The target is a 4'-phosphopantetheinyl transferase from Streptomyces, possibly a single domain of it, and the binder is a nanobody of 118 residues.

Target sequence: MRPPRPGPPGPLPDPAAPGPTGTPAWPPGITGSITHCDGYRAAAVAHTADLPHLGIDAEPHAPLPPAVRDGITTPAERSHLQDLAATHPDVPWDRLLFSAKESVYKTCAPLAPRPLQFEDAEITFSPTARTFTAHLLLPWPAGVPAPVALGRWHTSHGILLTAAALPRPA

Starting nanobody: QVQLVESGGGLVQAGGSLRLSCAASGSISSIRVMGWYRQAPGKERELVAAIRVDYGLKYYADSVKGRFTISRDNAKNTVYLQMNSLKPEDTAVYYCAAGEYAFEFDYWGQGTQVTVSS

Predicted starting complex, target first:
């Protein structure tokens, strides 16, 4: 996945006009995702043949309200976030987890057998590699392993950014 | 620049049902979350239910889980709150709200009264 490339002067423009629902219309053979937050705008694009499914999300660098955090996390995720906050307190891990789920769900929604719920993905962060994995807990056919989405995260200038993709099957 | 128009409030007996609607119009392309707050007399506003616009992820307050259902009509930019098994403690002004991030809200409707008689 290629990072956004802002051009002088100012940020990278949107690659396509939004449709009636705000979803971008990408050229044939291009997969993309856009996001914005507090004057920040970003886009990610790839050749569909290489990366058919991707999603990005930007959020403000601030924690979630506690009631919202509990409503969007699994018990394993809550334990993971506690460990992360203890060792890396400068990152609002609960908001970053929300952003990661947004990116994963943008990536995975076309493949989902039903509307996605927050518990349908379980996120594990690597704070040093600035990556994450998402285990997709959807009902898959017997004997077929659940897909794992791969992601990266970044913080800069008061913004959290996440990106997720499903790699092509081998 | 975002207008929210609520409807569907009223008086209902305990155990009854109501369905609230909220239509969004104006500059709605940045809206990523819509939801419902309520405020009973002398109490703070509380988030009751919310839905993420793009992929339909939902939040419910514990006090309404299993009784209330939030849903969205993508074509009409309208969110609904189906309220079943209503209790007198559900009596409040219900406000439609909309925003961009997580479950944080920048735009508010005028509110619609829901009164549940015992």
């Amino acid at each position: 996945m290629r990072p956004p490339r802002p051009g002088p002067p100012g940020p990278l423009p949107d690659p396509a006009a939004p449709g009636p629902t705000g979803t971008p219309a990408w050229p044939p053979g291009i997969t993309g995702s856009i996001t914005h937050c507090d004057g920040y705008r970003a886009a990610a694009v790839a050749h569909t043949a290489d990366l058919p499914h991707l999603g990005i999300d930007a959020e403000p660098h601030a924690p979630l309200p506690p009631a919202v955090r509990d409503g969007i996390t699994t018990p394993a995720e809550r334990s993971h976030l506690q460990d992360l906050a203890a060792t890396h307190p400068d990152v609002p891990w609960d908001r970053l987890l929300f952003s990661a789920k947004e990116s994963v769900y943008k990536t995975c929604a076309p493949l989902a057998p039903r509307p996605l719920q927050f518990e349908d993905a379980e996120i594990t962060f690597s704070p040093t590699a600035r990556t994450f994995t998402a285990h997709l807990l959807l009902p898959w056919p017997a004997g077929v392993p659940a897909p794992v989405a791969l992601g990266r995260w970044h913080t800069s200038h008061g913004i959290l950014l996440t990106a997720a993709a499903l790699p092509r099957p081998a | 620049q975002v207008q929210l128009v609520e409807s569907g409030g009223g008086l209902v007996q305990a155990g009854g049902s109501l369905r609230l609607s909220c239509a969004a119009s104006g500059s709605i392309s940045s809206i990523r979350v819509m939801g419902w707050y309520r405020q009973a007399p002398g109490k703070e506003r509380e988030l009751v239910a919310a839905i993420r616009v793009d992929y339909g992820l939902k939040y419910y307050a514990d006090s309404v889980k299993g009784r209330f259902t939030i849903s969205r009509d993508n074509a009409k930019n309208t969110v609904y709150l189906q309220m079943n098994s209503l209790k007198p403690e559900d009596t409040a002004v219900y406000y439609c709200a909309a925003g961009e991030y997580a479950f944080e809200f920048d735009y508010w409707g005028q509110g619609t009264q829901v009164t549940v008689s015992s």

The site combines a largely helical surface, bearing Arg95, Phe98, Glu102, Tyr105, Lys106 and Phe118, with strands carrying His36, Cys37 and the acidic Asp57 and Glu59. Numbering is sequential along each chain, with no antibody scheme applied. Every structure and effect described here was computed, and none was measured.

At the start, the nanobody's CDR2 placed Arg52 and Tyr55 at the target's Glu102, and Leu57 against its Tyr105 and Phe118. In CDR3, Tyr101 lay over the target's Cys37 and Pro60, Ala102 and Phe103 met its Phe98, and Glu104 paired with its Arg95.

## Variant 1: position 54

Asp54Trp in CDR2 left predicted binding essentially unchanged. Neither aspartate nor tryptophan kept a lasting contact with the target, so the large ring apparently added no useful surface. The starting nanobody remained the working design.

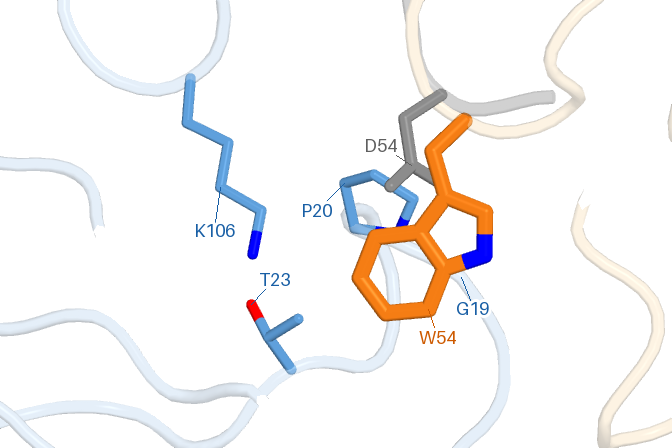
Asp54Trp near the target's Lys106, with the old side chain gray, the new one orange and target residues blue. These views use one predicted model apiece and draw its polar contacts as dashes; the text counts only contacts that most of the models share.

## Variant 2: positions 31, 54, 100 and 101

Ile31Val, Asp54Glu, Glu100Arg and Tyr101Trp together had no appreciable effect on modelled binding. Glu54 and Arg100 formed salt bridges with the target's Lys106 and Asp38, respectively, while position 31 stayed out of contact. Trp101 covered the target's Cys37, Asp38 and Pro60 but lacked the tyrosine's hydrogen bonds to Asp38. Gains and losses may have cancelled, and none of the mutations was kept.

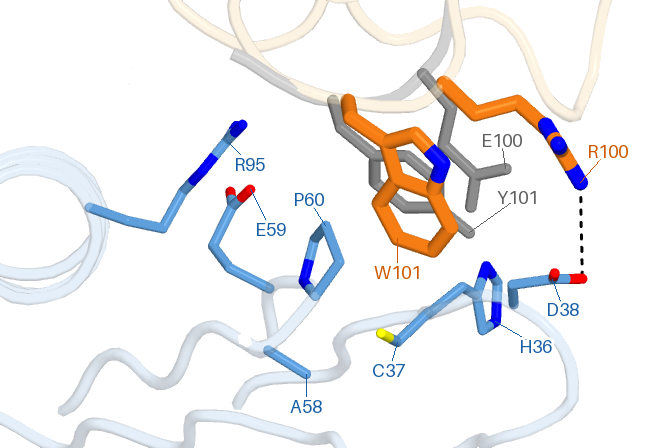
Tyr101Trp and Glu100Arg with the target's His36, Cys37, Asp38 and Pro60.

## Variant 3: positions 52, 57, 102 and 103

The combination of Arg52Leu, Leu57Met, Ala102Pro and Phe103Met was a predicted loss for binding, and was discarded. The nanobody could no longer be placed reliably. All the replaced residues had touched the target's Phe98 or Phe118, and Arg52 had also paired with its Glu102. Disturbing that aromatic patch was a plausible cause, though no single mutation could be blamed.

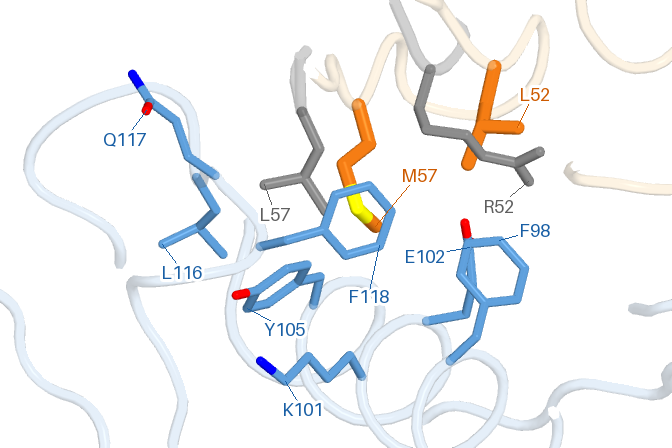
Leu57Met and Arg52Leu with the target's Phe98, Glu102, Tyr105 and Phe118.

## Variant 4: position 57

For Leu57Tyr in CDR2, the computed verdict was unfavorable. Leucine had nestled against the target's Tyr105, Gln117 and Phe118, whereas tyrosine left the binding geometry uncertain. A longer, rigid ring may not have fitted there, and leucine stayed.

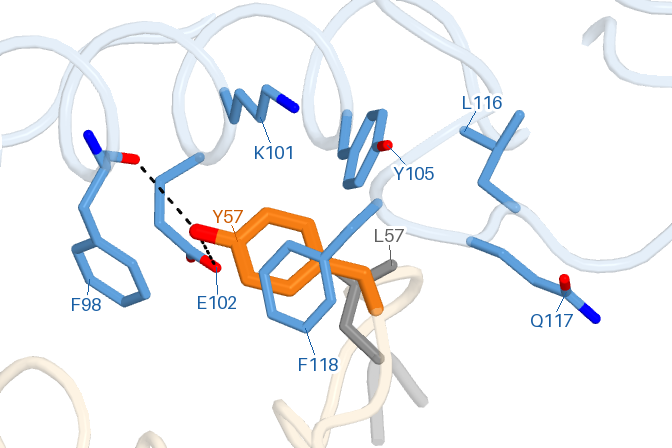
Leu57Tyr beside the target's Tyr105, Gln117 and Phe118.

## Variant 5: position 30

Ser30Glu in CDR1 left expected binding about where it was. Serine had made no persistent contact, and glutamate only brushed the target's His36, apparently too lightly to matter. It was not adopted.

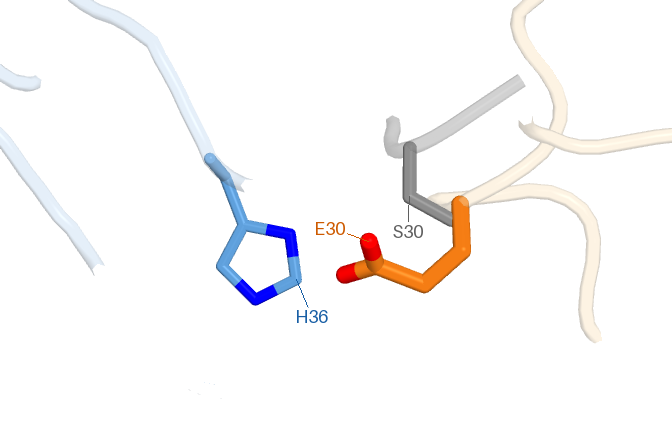
Ser30Glu near the target's His36.

## Variant 6: position 54

Asp54Glu, now alone, improved predicted binding and entered the working design. Where aspartate had no stable partner, glutamate just reached the target's Lys106, and neighbouring Tyr55 gained contact with the target's Ala109. The extra methylene probably brought the negative charge nearer the lysine, something tryptophan could not offer. The other mutations in variant 2 may have masked this benefit.

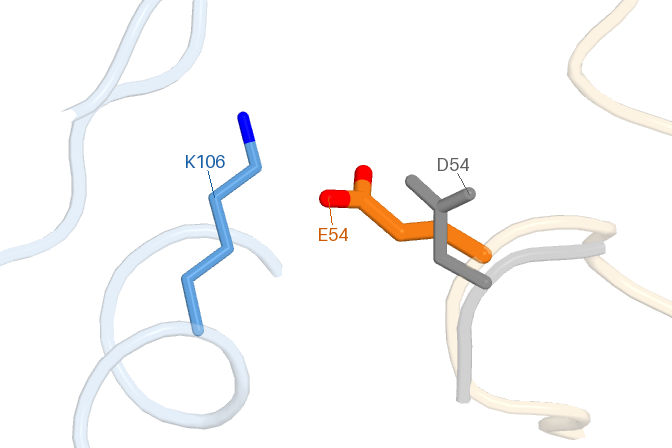
Asp54Glu near the target's Lys106.

## Variant 7: position 102

Ala102Gly in CDR3 was a loss for modelled binding and was set aside. Alanine had rested on the target's Phe98, while glycine merely skimmed that ring and the target's Glu59 and Arg95. The nanobody also lost a hydrogen bond from Glu100 to the target's His36 and a contact from Glu104 to its Pro65. In this setting, removing the methyl group seemed to loosen the loop.

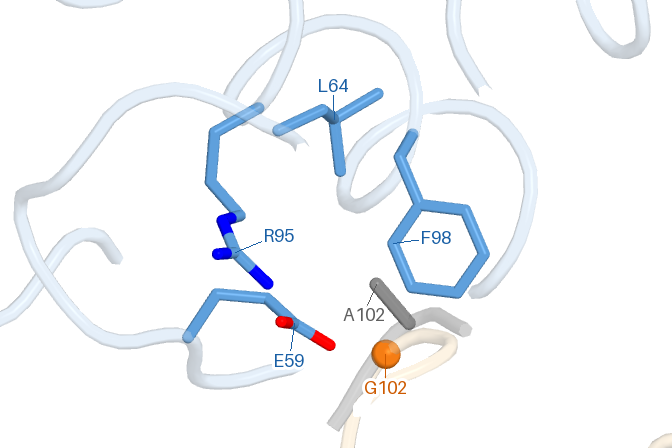
Ala102Gly with the target's Glu59, Arg95 and Phe98.

## Variant 8: position 55

Tyr55Ile in CDR2 came out as favorable in the prediction and was carried forward. Tyrosine had by now been lying against the target's Lys106 and Ala109; isoleucine sat against Tyr105 and Lys106 instead. The backbone of the nanobody's Ala102 also gained a hydrogen bond to the target's Glu59. A compact, branched hydrocarbon probably suited the tyrosine ring and lysine stem better.

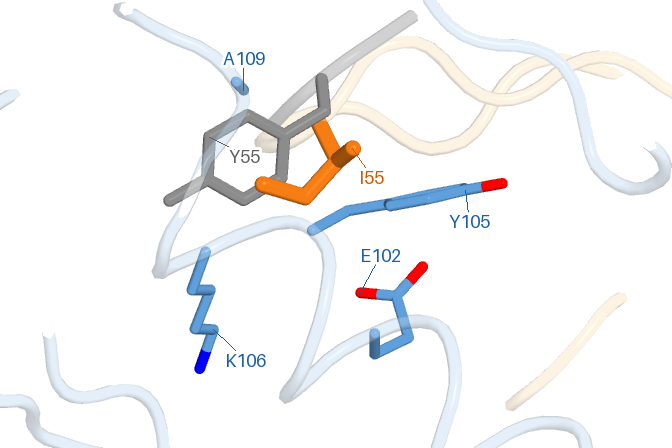
Tyr55Ile with the target's Tyr105, Lys106 and Ala109.

## Variant 9: positions 30, 52, 101 and 102

Ser30Ile, Arg52Thr, Tyr101Trp and Ala102Gly together strengthened predicted binding, and all joined the working design. Ile30 grazed the target's His36. Thr52 kept contact with the target's Phe98 but gave up arginine's salt bridge to Glu102. Trp101 spread over the target's Cys37, Asp38, Glu59 and Pro60, trading away a hydrogen bond to the Asp38 backbone. Gly102 left the target's Phe98, but its backbone now hydrogen-bonded to Arg95 as well as Glu59.

The unmutated Arg32 of CDR1 also engaged, forming a salt bridge with the target's Glu59 and a hydrogen bond to its Ala58 backbone. Shortening residue 52 may have made room for it, but no mutation could be credited individually. Since glycine alone had been unfavorable earlier, its effect may depend on its neighbours.

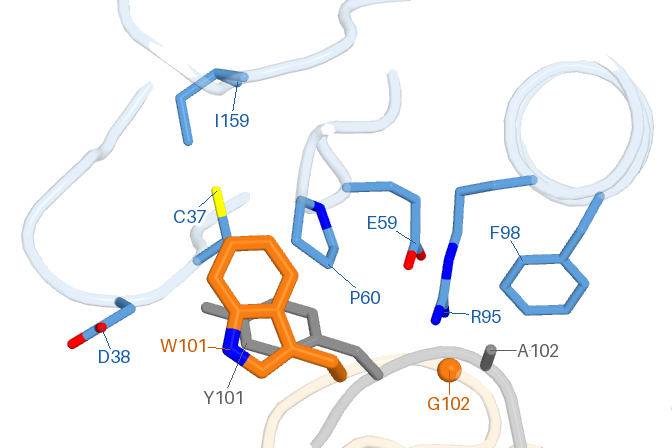
Tyr101Trp and Ala102Gly with the target's Cys37, Asp38, Glu59, Pro60 and Arg95.

## Variant 10: position 55

The reversion Ile55Tyr weakened computed binding, so isoleucine stayed. Both residues touched the target's Tyr105 and Lys106, but tyrosine exchanged Leu116 for Ala109. The nanobody's Glu54 lost its packing against the target's Lys106 and came close to the like-charged Glu102. That unfavorable shift apparently outweighed a new salt bridge from the nanobody's Arg32 to the same glutamate.

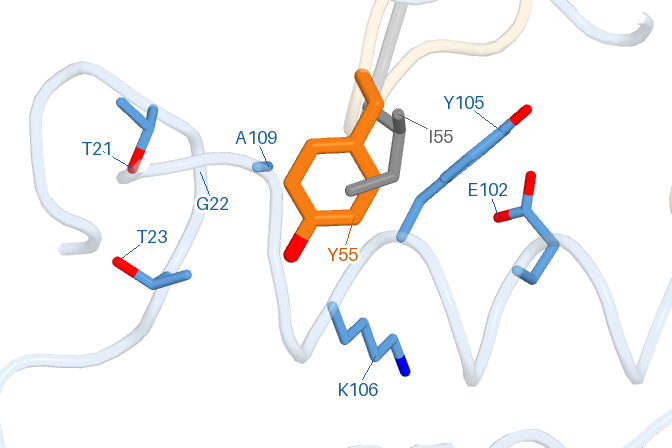
Ile55Tyr with the target's Glu102, Tyr105, Lys106 and Ala109.

## Variant 11: position 30

Ile30Asn was binding-neutral in the prediction and was not retained. Asparagine turned a glancing contact with the target's His36 into a hydrogen bond. At the interface rim, such a bond may do little more than replace one with water.

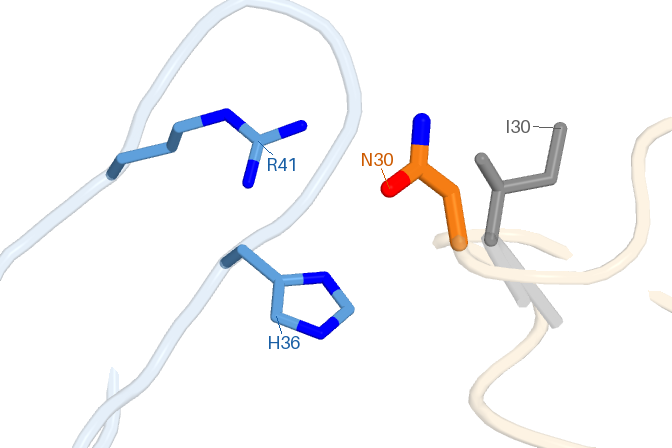
Ile30Asn with the target's His36 and Arg41.

## Variant 12: positions 29, 56, 57 and 102

For Ser29Asn, Gly56His, Leu57Phe and Gly102Leu together, the predicted effect was strongly unfavorable, and the working design stood. Positions 29 and 56 remained marginal, near the target's His36 and Leu116 respectively. Phe57 lost the target's Leu116 and met its Glu102. Leu102 pressed against the target's Glu59, Phe98 and Glu102, keeping the backbone hydrogen bond to Arg95 but losing that to Glu59. The nanobody's Thr52 also came away from Phe98. Crowding by nonpolar groups beside acidic residues was a possible cause, though the mutations were not separated.

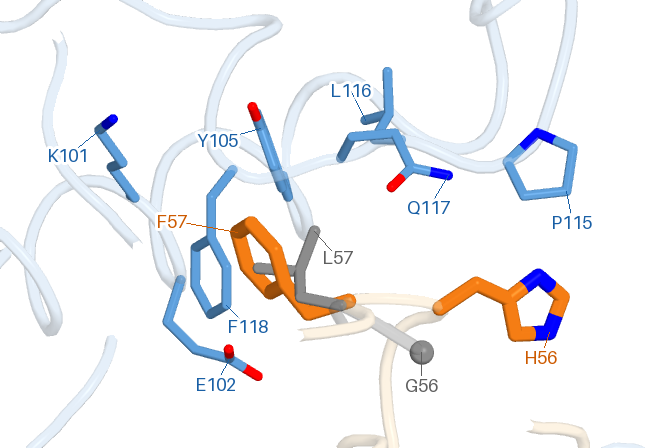
Leu57Phe and Gly56His with the target's Glu102, Tyr105, Leu116 and Phe118.

## Variant 13: position 32

Arg32Lys left modelled binding much the same. Lysine reproduced arginine's salt bridges, which in the working design reached the target's Asp57 and Glu59, along with the hydrogen bond to its Ala58 backbone. Either long, positive side chain seemed to serve, and arginine was kept.

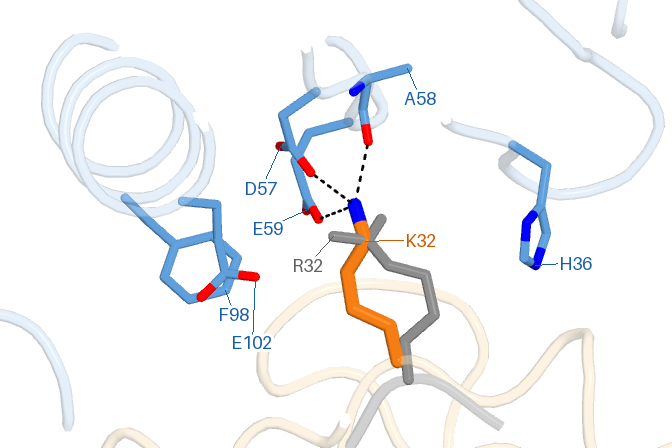
Arg32Lys with the target's Asp57, Ala58 and Glu59.

## Variant 14: position 32

Arg32Thr weakened predicted binding and was dropped. Short and uncharged, threonine held none of arginine's contacts with the target's Asp57, Ala58 and Glu59. Together with the lysine result, this suggested that the position needed reach and positive charge.

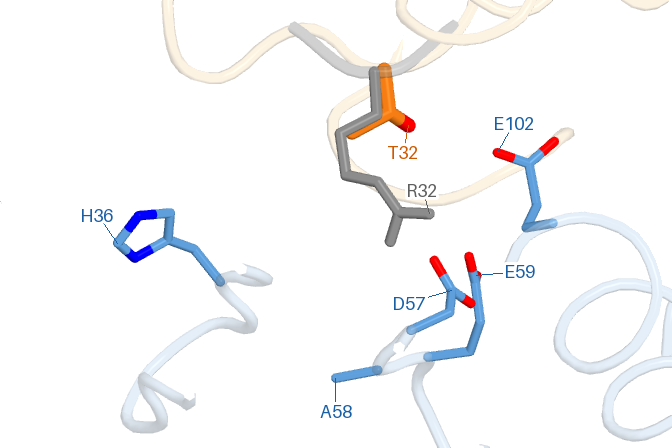
Arg32Thr near the target's Asp57, Ala58 and Glu59.

## Variant 15: positions 32, 57, 59 and 102

Arg32Thr, Leu57Phe, Tyr59Trp and Gly102Tyr together were a large loss for computed binding, and none was adopted. No dependable arrangement of the complex emerged. The nanobody's Tyr59 had lain along the target's Ala67, Val68 and Gly71, hydrogen-bonding to the Ala67 backbone through a hydroxyl that tryptophan lacks. Arg32Thr was already unfavorable alone, and the added bulk at the other positions may have compounded it.

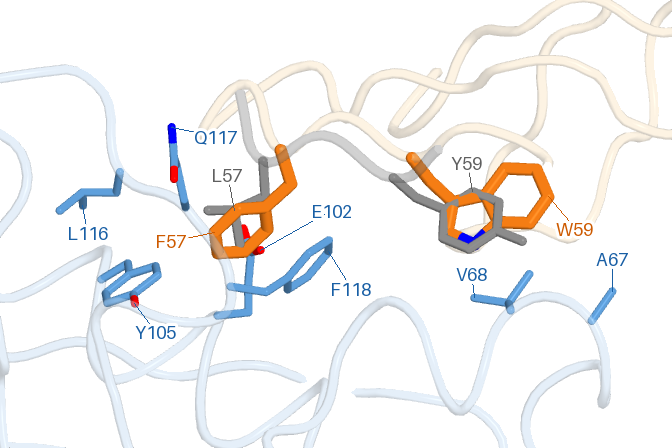
Leu57Phe and Tyr59Trp with the target's Ala67, Val68, Tyr105 and Phe118.

## The resulting design

The best design was variant 9, carrying Ser30Ile, Arg52Thr, Asp54Glu, Tyr55Ile, Tyr101Trp and Ala102Gly. Its predicted binding was far better than the starting nanobody's, and its interface was modelled with confidence.

Final nanobody: QVQLVESGGGLVQAGGSLRLSCAASGSISIIRVMGWYRQAPGKERELVAAITVEIGLKYYADSVKGRFTISRDNAKNTVYLQMNSLKPEDTAVYYCAAGEWGFEFDYWGQGTQVTVSS

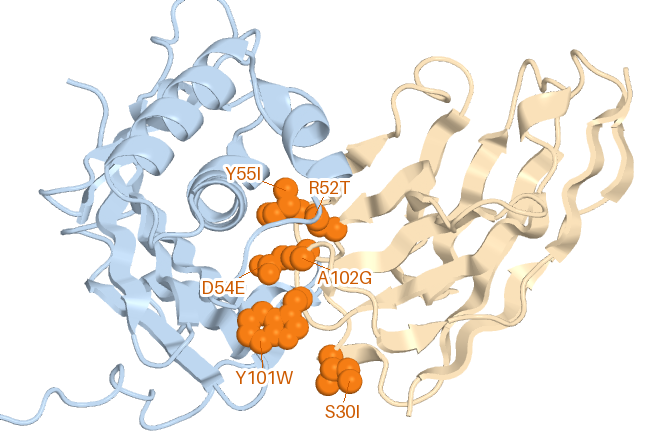
The final complex, with the target pale blue, the nanobody pale orange and side chains that differ from the start as orange spheres.

## What the target wants

The predictions favored complementary charges around a snug hydrophobic centre. The clearest preferences were arginine or lysine at nanobody position 32 for the target's Asp57 and Glu59, glutamate at 54 for its Lys106, and isoleucine at 55 and leucine at 57 against its Tyr105 and Leu116.

Other contacts were present in the best model but not individually shown to help. Thr52 and Phe103 met the target's Phe98, Tyr59 lined its Ala67 and Val68, Trp101 covered its Cys37 and Pro60, and Glu104 paired with its Arg95. Glycine at nanobody position 102 offered backbone hydrogen bonds, but was favored only alongside other mutations. Position 30 appeared tolerant.

The predictions argued against a short, neutral residue at 32 and tyrosine at 55 or 57. Less certainly, since these came only in combinations, they also disfavored phenylalanine at 57 and bulky side chains at 102.